User: The target is a multi-ubiquitin domain-containing protein from Actinomycetes, possibly a single domain of it.

Target sequence: MSRPDGASASRPPRTYKIIVNGQERTVSTEKLSFEEVVSLAFDPVPTGPSVLITVSFRHADQKPAEGTITAGNSVKIKNRTVFSVTATDKS

Starting nanobody, numbered sequentially along the chain: EVQLVESGGGLVQTGDSLRLSCAASGSLTSVLATAWFRQAPGKQRELVARVTAVGTTKYADFAKVRFTISRDTAKQTVYLQMSSLRPEDTAVYYCAVPTLYGDYWGQGTQVTVSS

Modelled complex:
């Protein structure tokens, strides 16, 4: 039995369940930037001249599926993509 | 040098609405969040609302019902819609943009709510 999907109300946004520093997060975009991932990991985000932030990922929806990202770059995600975010303050 | 410029403040009556705007004079990079703070005479500056890079919002308790933060990323502009204004909302309202490379602050815009 088929339904005319295009005749109904607007569809809800697609969502992804990912892991950031061991915690599940739900997002509605297929790509996450360095800044977006960092803001999921910390609120507020530690900043300053002595702060170093590192983001690594695994199980992403891209090639390579694992690695690190830097400011201004993004990762294409899927369900169960994992981010590890570290902020080091050497003050 | 990028500067944040607030606008939309002024003198209004209790119960009125105002929309504050904050625009950057140039391109901002590595933006982590955009926020509104306020400072009344004799008080410490306090958070009103914040929206993060991923779009998550946070509101102070006094703002949760009456104020809405939103942003237009194409214009690099953030808004604070204030409704049902009260005399205790009288303050200088500041826009702030924390980035990976430092925080940017506007000069502030005065909001005065008369009874």
């Amino acid at each position: 039995m088929s339904r005319p999907d295009g005749a109904s109300a607007s569809r809800p946004p697609r969502t992804y369940k990912i892991i950031v520093n061991g915690q599940e997060r739900t997002v509605s975009t297929e790509k996450l930037s360095f800044e977006e991932v960092v803001s999921l990991a910390f609120d507020p985000v530690p900043t300053g001249p002595s702060v170093l932030i590192t983001v690594s990922f695994r199980h992403a929806d891209q090639k390579p599926a694992e690695g690190t990202i830097t400011a201004g770059n993004s990762v294409k995600i899927k369900n169960r993509t994992v981010f590890s975010v570290t902020a080091t303050d050497k003050s | 040098e990028v500067q944040l410029v607030e606008s939309g403040g002024g003198l209004v009556q209790t119960g009125d609405s105002l929309r504050l705007s904050c625009a950057a004079s140039g391109s901002l990079t590595s933006v982590l969040a955009t926020a509104w703070f306020r400072q009344a005479p004799g008080k410490q500056r306090e958070l009103v609302a914040r929206v993060t890079a991923v779009g998550t919002t946070k509101y102070a308790d006094f703002a949760k019902v009456r104020f809405t933060i939103s942003r237009d990323t194409a214009k690099q502009t953030v808004y604070l819609q204030m409704s049902s204004l009260r005399p205790e909302d009288t303050a200088v309202y500041y826009c702030a943009v924390p980035t990976l490379y430092g925080d940017y602050w506007g000069q502030g815009t005065q909001v005065t709510v008369s009874s």

Advisor: All structures and binding effects here are computed predictions, not laboratory measurements.

User: With S30K in the binder, is binding to the target tightened or loosened?

Advisor: Loosened, by the look of the prediction. S30 in CDR1 hydrogen-bonds to target E35 and rests against it, whereas the lysine variant has no reliable pose. A positive charge might seem suited to glutamate, but the short hydroxyl probably fits better. The starting design remains the current lead.

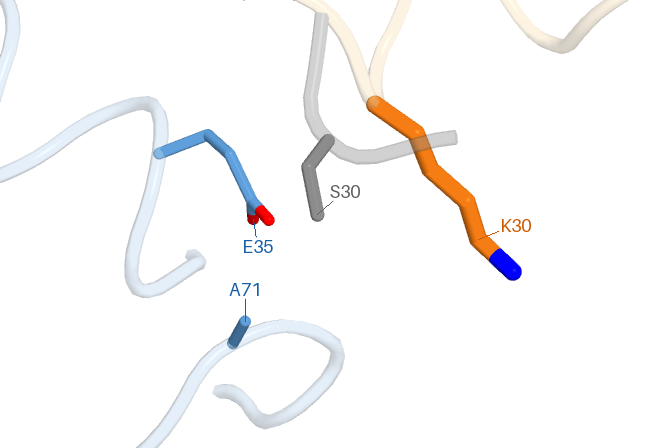
S30K overlaid on the earlier pose near target E35 and A71, with the old side chain gray, the new one orange and target residues blue. Here and below, any dashes link polar atoms that lie close in one sampled model; the discussion ignores those that don't recur across predictions.

User: Imagine a version that differs from the current lead only by T99S/Y101H. How would its affinity compare?

Advisor: Its predicted affinity is lower. In CDR3, T99 grazes target T47 and Y101 grazes target A71. The variant cannot be placed with confidence, and such faint contacts don't explain why.

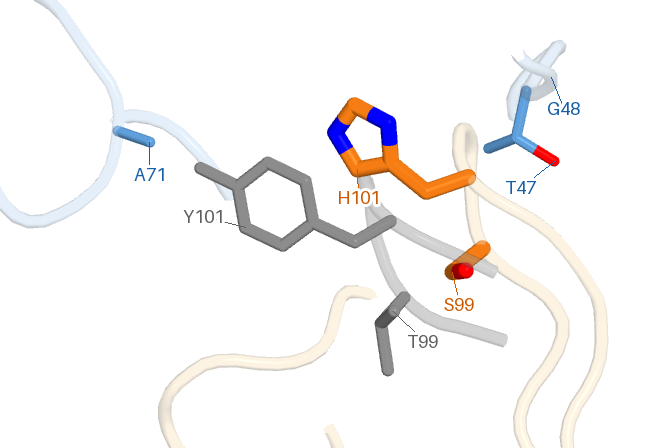
T99S/Y101H overlaid on the earlier pose, with target T47, G48 and A71.

User: Tell me what L32F/V54T does to affinity.

Advisor: It lowers it in the model. Binder L32 in CDR1 lies against target E35 and V45, and V54 in CDR2 against target E36 and L40. The variant's pose is uncertain. The larger ring may crowd the first site, or the hydroxyl may suit the leucine neighbor poorly at the second.

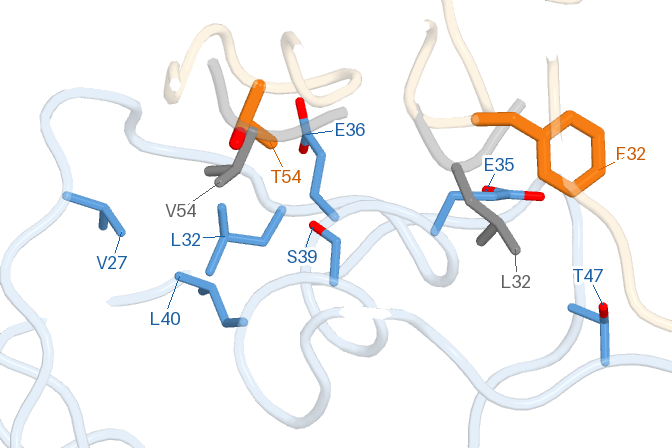
L32F/V54T overlaid on the earlier pose, with target E35, E36, S39 and L40.

User: Is L32Y/R50K/V54T likely to gain or lose affinity?

Advisor: It is predicted to lose affinity, with no settled pose. Besides altering the same hydrophobic positions, it replaces R50 in CDR2, which forms a salt bridge with target D43. Lysine keeps the charge but lacks arginine's broad hydrogen-bonding head. Any of these mutations could be responsible.

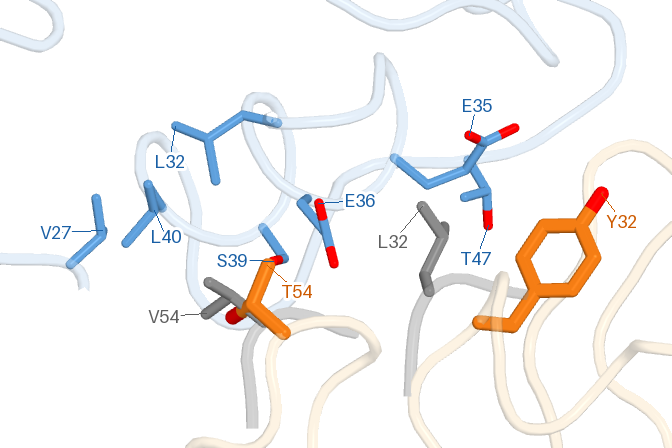
L32Y and V54T overlaid on the earlier pose, with target E35, E36, S39 and L40.

User: With T52S/T99Y/L100M, is binding tightened or loosened?

Advisor: Loosened, going by the model. Binder T52 and T99 only brush target S39 and T47, respectively, but L100 in CDR3 nestles against target F34 and E35. No dependable pose emerges. Flexible methionine may cover the phenylalanine less well, though that mutation is not isolated.

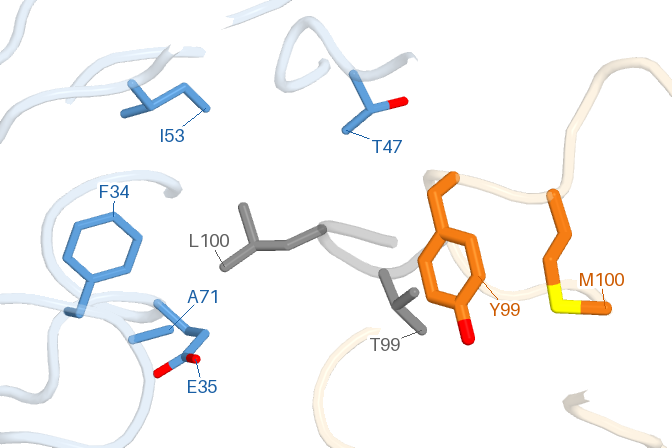
L100M and T99Y overlaid on the earlier pose, with target F34, E35 and T47.

User: Imagine the current lead with only T34M/G102I. How does its affinity compare?

Advisor: The computed affinity is lower. Neither binder T34 in CDR1 nor G102 in CDR3 touches the target consistently, yet the variant has no clear placement. The contacts offer no explanation, though larger side chains could alter the loops' shape.

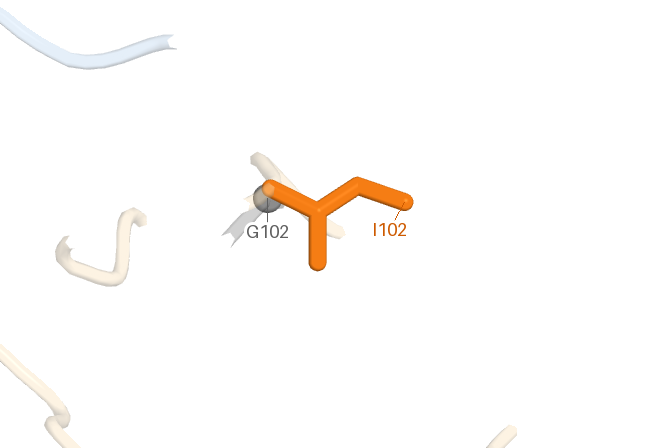
G102I, with no target residue close enough to be drawn.

User: Tell me what V54A/D103T does to affinity.

Advisor: It raises predicted affinity greatly, and this becomes the current lead. A54 keeps valine's contacts with target E36 and L40 and adds a hydrogen bond from its backbone to target S39. The smaller side chain may let CDR2 sit closer to that helix.

In CDR3, D103 skims target T47, while T103 has no lasting contact. Removing a negative charge might also help against this acidic patch, so the credit stays with the pair.

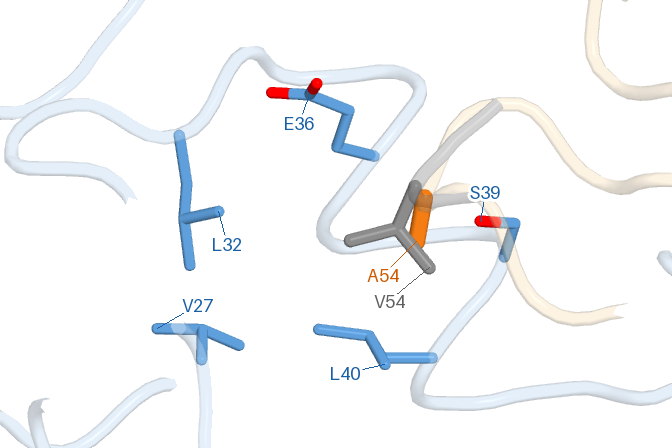
V54A, with target E36, S39 and L40.

User: Is T52N likely to gain or lose affinity?

Advisor: It is predicted to gain, and it joins the current lead. Where threonine only grazes target S39, N52 leans on it and hydrogen-bonds to its backbone, probably thanks to the amide's longer reach.

Nearby contacts shift too. Binder A54 now rests against target S39 but loses its hydrogen bond there and its contact with target E36, while binder S30 no longer lies snugly against target E35.

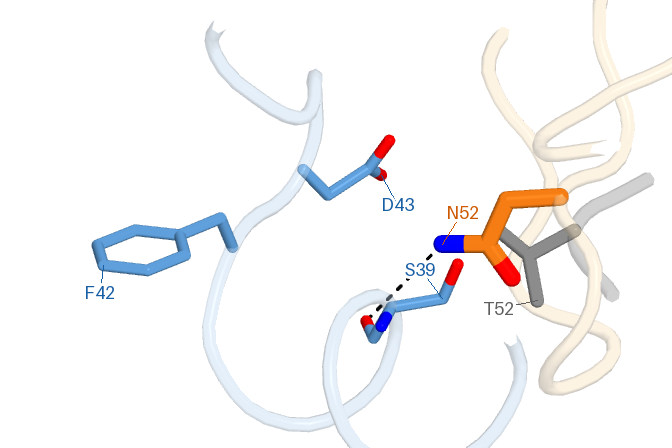
T52N, with target S39, F42 and D43.

User: With A33S, is binding tightened or loosened?

Advisor: Much loosened, according to the prediction. A33 in CDR1 has no regular target contact, yet adding a hydroxyl leaves the complex without a trustworthy pose. The contacts don't account for this. Alanine may help position its neighbor, binder L32.

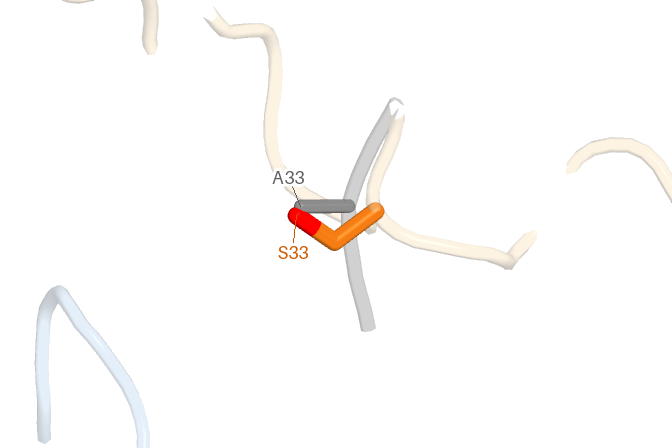
A33S overlaid on the earlier pose, with no target residue close enough to be drawn.

User: Imagine the current lead with only L32I/A54M/T99I. How does its affinity compare?

Advisor: It is predicted to be far lower. In the current lead, binder L32 meets target E35 and V45, A54 meets target S39 and L40, and T99 brushes target T47. The variant's placement is unresolved. Methionine may be too long for position 54, though either isoleucine could also interfere.

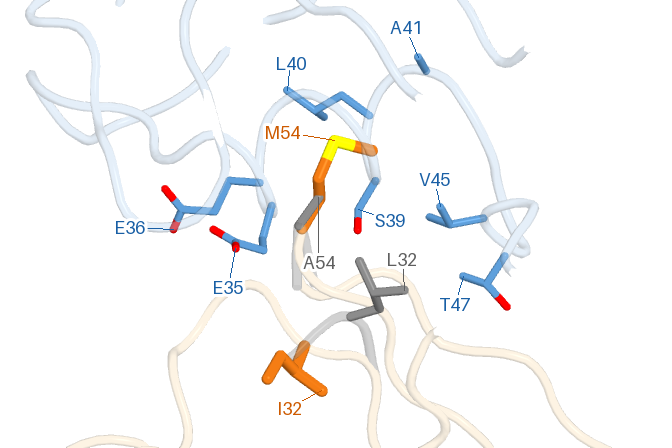
A54M and L32I overlaid on the earlier pose, with target E35, S39, L40 and V45.

User: Tell me what V31A/A53G/Y101F does to affinity.

Advisor: It lowers it sharply in the model, leaving no convincing pose. Binder V31 and Y101 make only glancing contact with target E35 and A71, respectively, while A53 in CDR2 sits against target E35 and E36. Glycine removes that methyl group and adds flexibility, a plausible but unisolated cause.

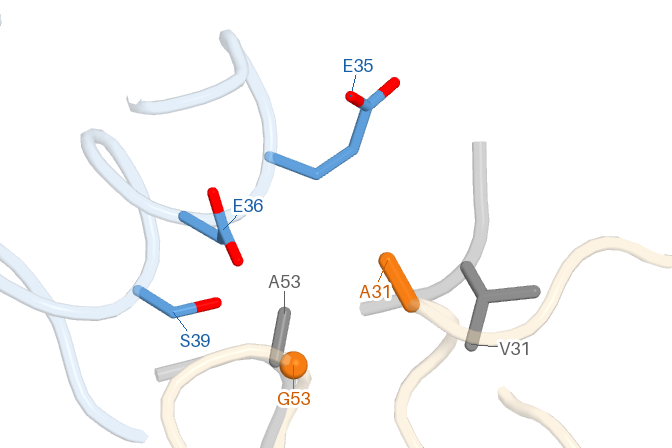
A53G and V31A overlaid on the earlier pose, with target E35, E36 and S39.

User: Is S30H/V31R/R50N likely to gain or lose affinity?

Advisor: A large loss is predicted, and the pose is uncertain. Bulkier residues replace binder S30, which hydrogen-bonds to target E35, and V31, which skims it. Neutral N50 cannot keep the salt bridge to target D43, and an arginine at position 31 apparently fails to compensate.

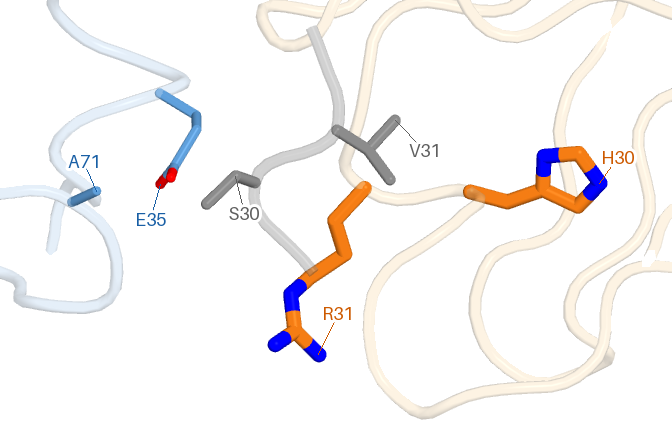
V31R and S30H overlaid on the earlier pose, with target E35 and A71.

User: With S30T/A54S, is binding tightened or loosened?

Advisor: Greatly loosened, by the look of the model, with no firm placement. T30 retains a hydroxyl, but its extra methyl may disturb the hydrogen bond to target E35. S54 brings a polar group to where alanine meets target S39 and L40. Either small change could be the cause.

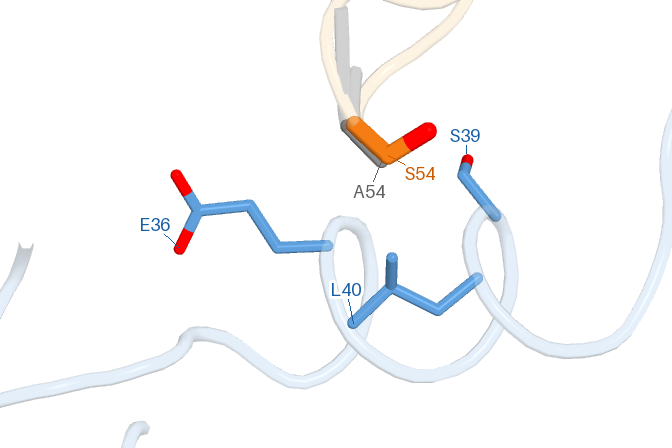
A54S overlaid on the earlier pose, with target E36, S39 and L40.

User: Imagine the current lead with only N52G/T56I/P98S. How does its affinity compare?

Advisor: Its predicted affinity is higher, making it the current lead. G52 gives up asparagine's hydrogen bond and merely grazes target S39. Position 56 in CDR2 trades a light touch on target D43 for one on L40, and S98 in CDR3 brushes target V45, where proline has no steady contact.

The firmer gains lie elsewhere: binder S30 settles against target E35, L32 reaches target V38, and R50 meets target P44, although A54 loses its side contact with target S39. Added backbone freedom may let the loops seat better, but no mutation can take sole credit.

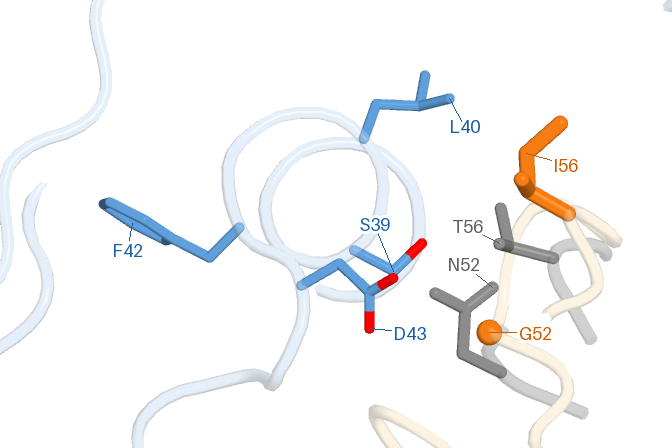
N52G and T56I, with target S39, L40, F42 and D43.

User: Tell me what G102Y does to affinity.

Advisor: It leaves predicted affinity about unchanged, so the current lead keeps G102. The glycine's backbone hydrogen-bonds to target T47. Tyrosine loses that bond and lightly touches target T47 and G48, while binder A33 gains contact with target V45. These changes may roughly cancel.

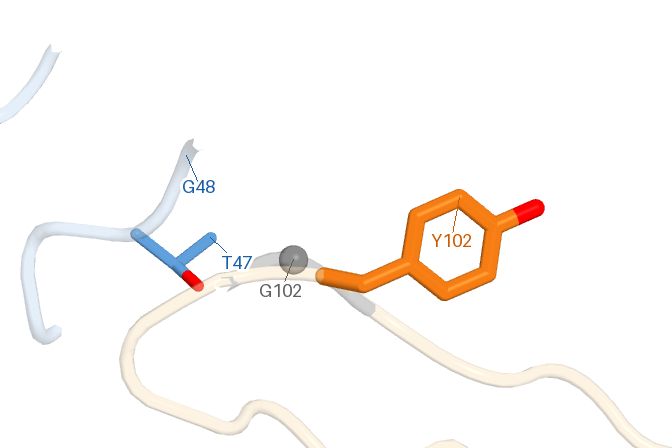
G102Y, with target T47 and G48.

User: Is G52A likely to gain or lose affinity?

Advisor: It is predicted to lose affinity. Alanine grazes target S39 just as glycine does, but CDR3 loses backbone hydrogen bonds, from T99 and G102 to target T47 and from L100 to the backbone of target G48. The methyl may shift how the whole binder sits. Size alone is no rule here, since asparagine outperforms threonine in an earlier background.

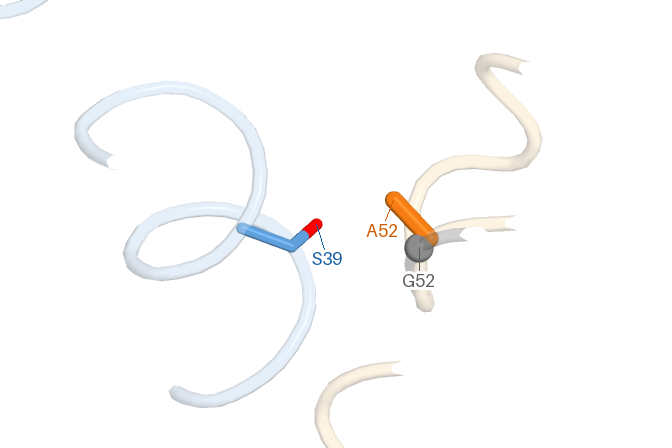
G52A, with target S39.

User: With S30G/L32F/A54V, is binding tightened or loosened?

Advisor: Far looser in the prediction, with no credible pose. G30 lacks the hydroxyl that bonds to target E35. F32 puts a ring where leucine fits among target E35, V38 and V45. V54 restores bulk where alanine meets target E36 and L40 and bonds through its backbone to S39. Each could contribute.

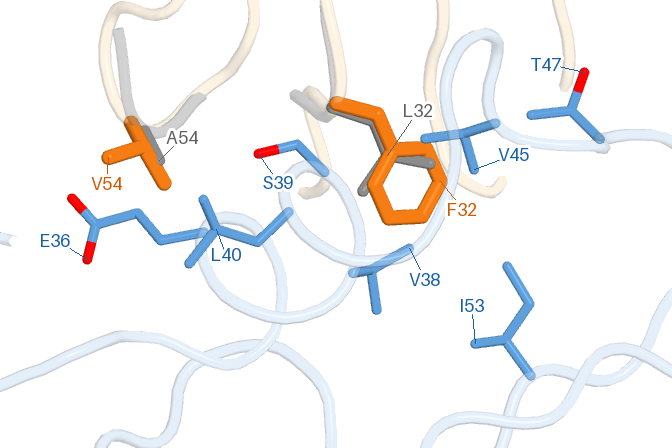
L32F and A54V, with target E36, V38, S39, L40 and V45.

User: Imagine the current lead with only G102T/T103A. How does its affinity compare?

Advisor: The modelled affinity is lower. Binder T102 preserves the backbone hydrogen bond to target T47, and A103 loses only threonine's faint touch on the same residue. So small a contact change doesn't readily explain the drop.

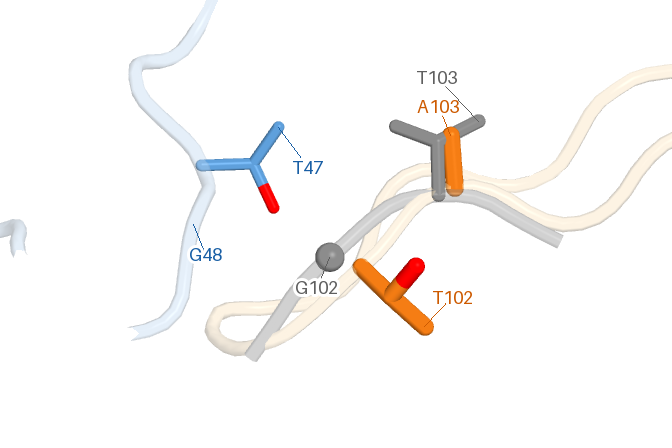
G102T/T103A, with target T47 and G48.

User: Tell me what L32I/G102L does to affinity.

Advisor: It lowers predicted affinity steeply. Binder I32 still meets target E35 and V45 but misses V38, perhaps because it branches closer to the backbone. L102 loses the hydrogen bond to target T47, and the backbone bonds from binder T99 to target T47 and L100 to target G48 also disappear. Since tyrosine is tolerated at 102, bulk there is an incomplete explanation.

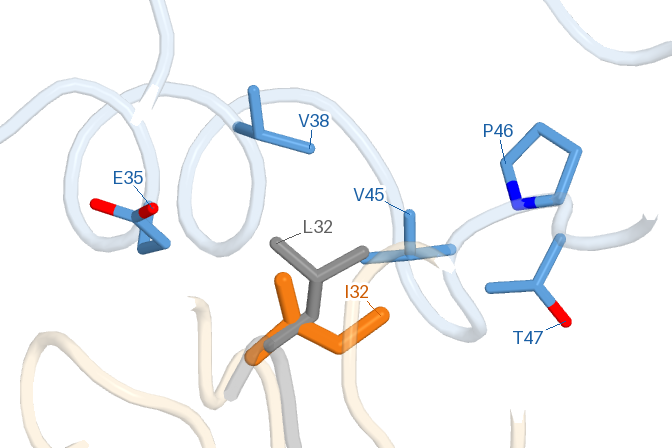
L32I, with target E35, V38, V45, P46 and T47.

User: Which design comes out best overall?

Advisor: The one carrying T52G/V54A/T56I/P98S/D103T relative to the start. It is predicted to bind far better than the starting nanobody, with a confidently modelled interface.

Final sequence: EVQLVESGGGLVQTGDSLRLSCAASGSLTSVLATAWFRQAPGKQRELVARVGAAGITKYADFAKVRFTISRDTAKQTVYLQMSSLRPEDTAVYYCAVSTLYGTYWGQGTQVTVSS

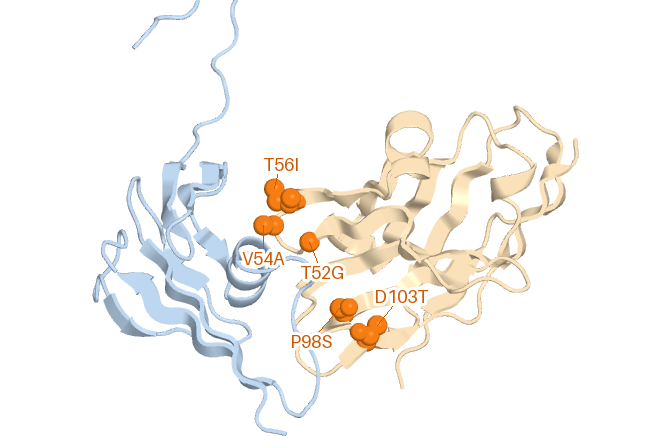
The whole final complex, with the target pale blue, the binder pale orange and side chains that differ from the start as orange spheres.

User: What does this target want from a binder?

Advisor: The predictions favor a close fit against the target helix from F34 to L40 and the loop from D43 to G48. In CDR1, they favor serine at 30 to hydrogen-bond with target E35, and leucine at 32 to reach target V38 and V45. In CDR2, they favor arginine at 50 for target D43 and P44, with small nonpolar alanines at 53 and 54 lying against the helix and bonding through their backbones to target S39. Glycine does better than alanine at 52.

In CDR3, the favored design lays L100 against target F34 and uses the backbones of T99, L100 and G102 to hold target T47 and G48, although tyrosine at 102 does about as well.

The clearest things to avoid are S30K, A33S and G52A, each predicted to weaken binding on its own. Aromatics or isoleucine at 32, replacements for R50, and larger or polar residues in place of A54 also look unfavorable, but that evidence comes only from combined mutations.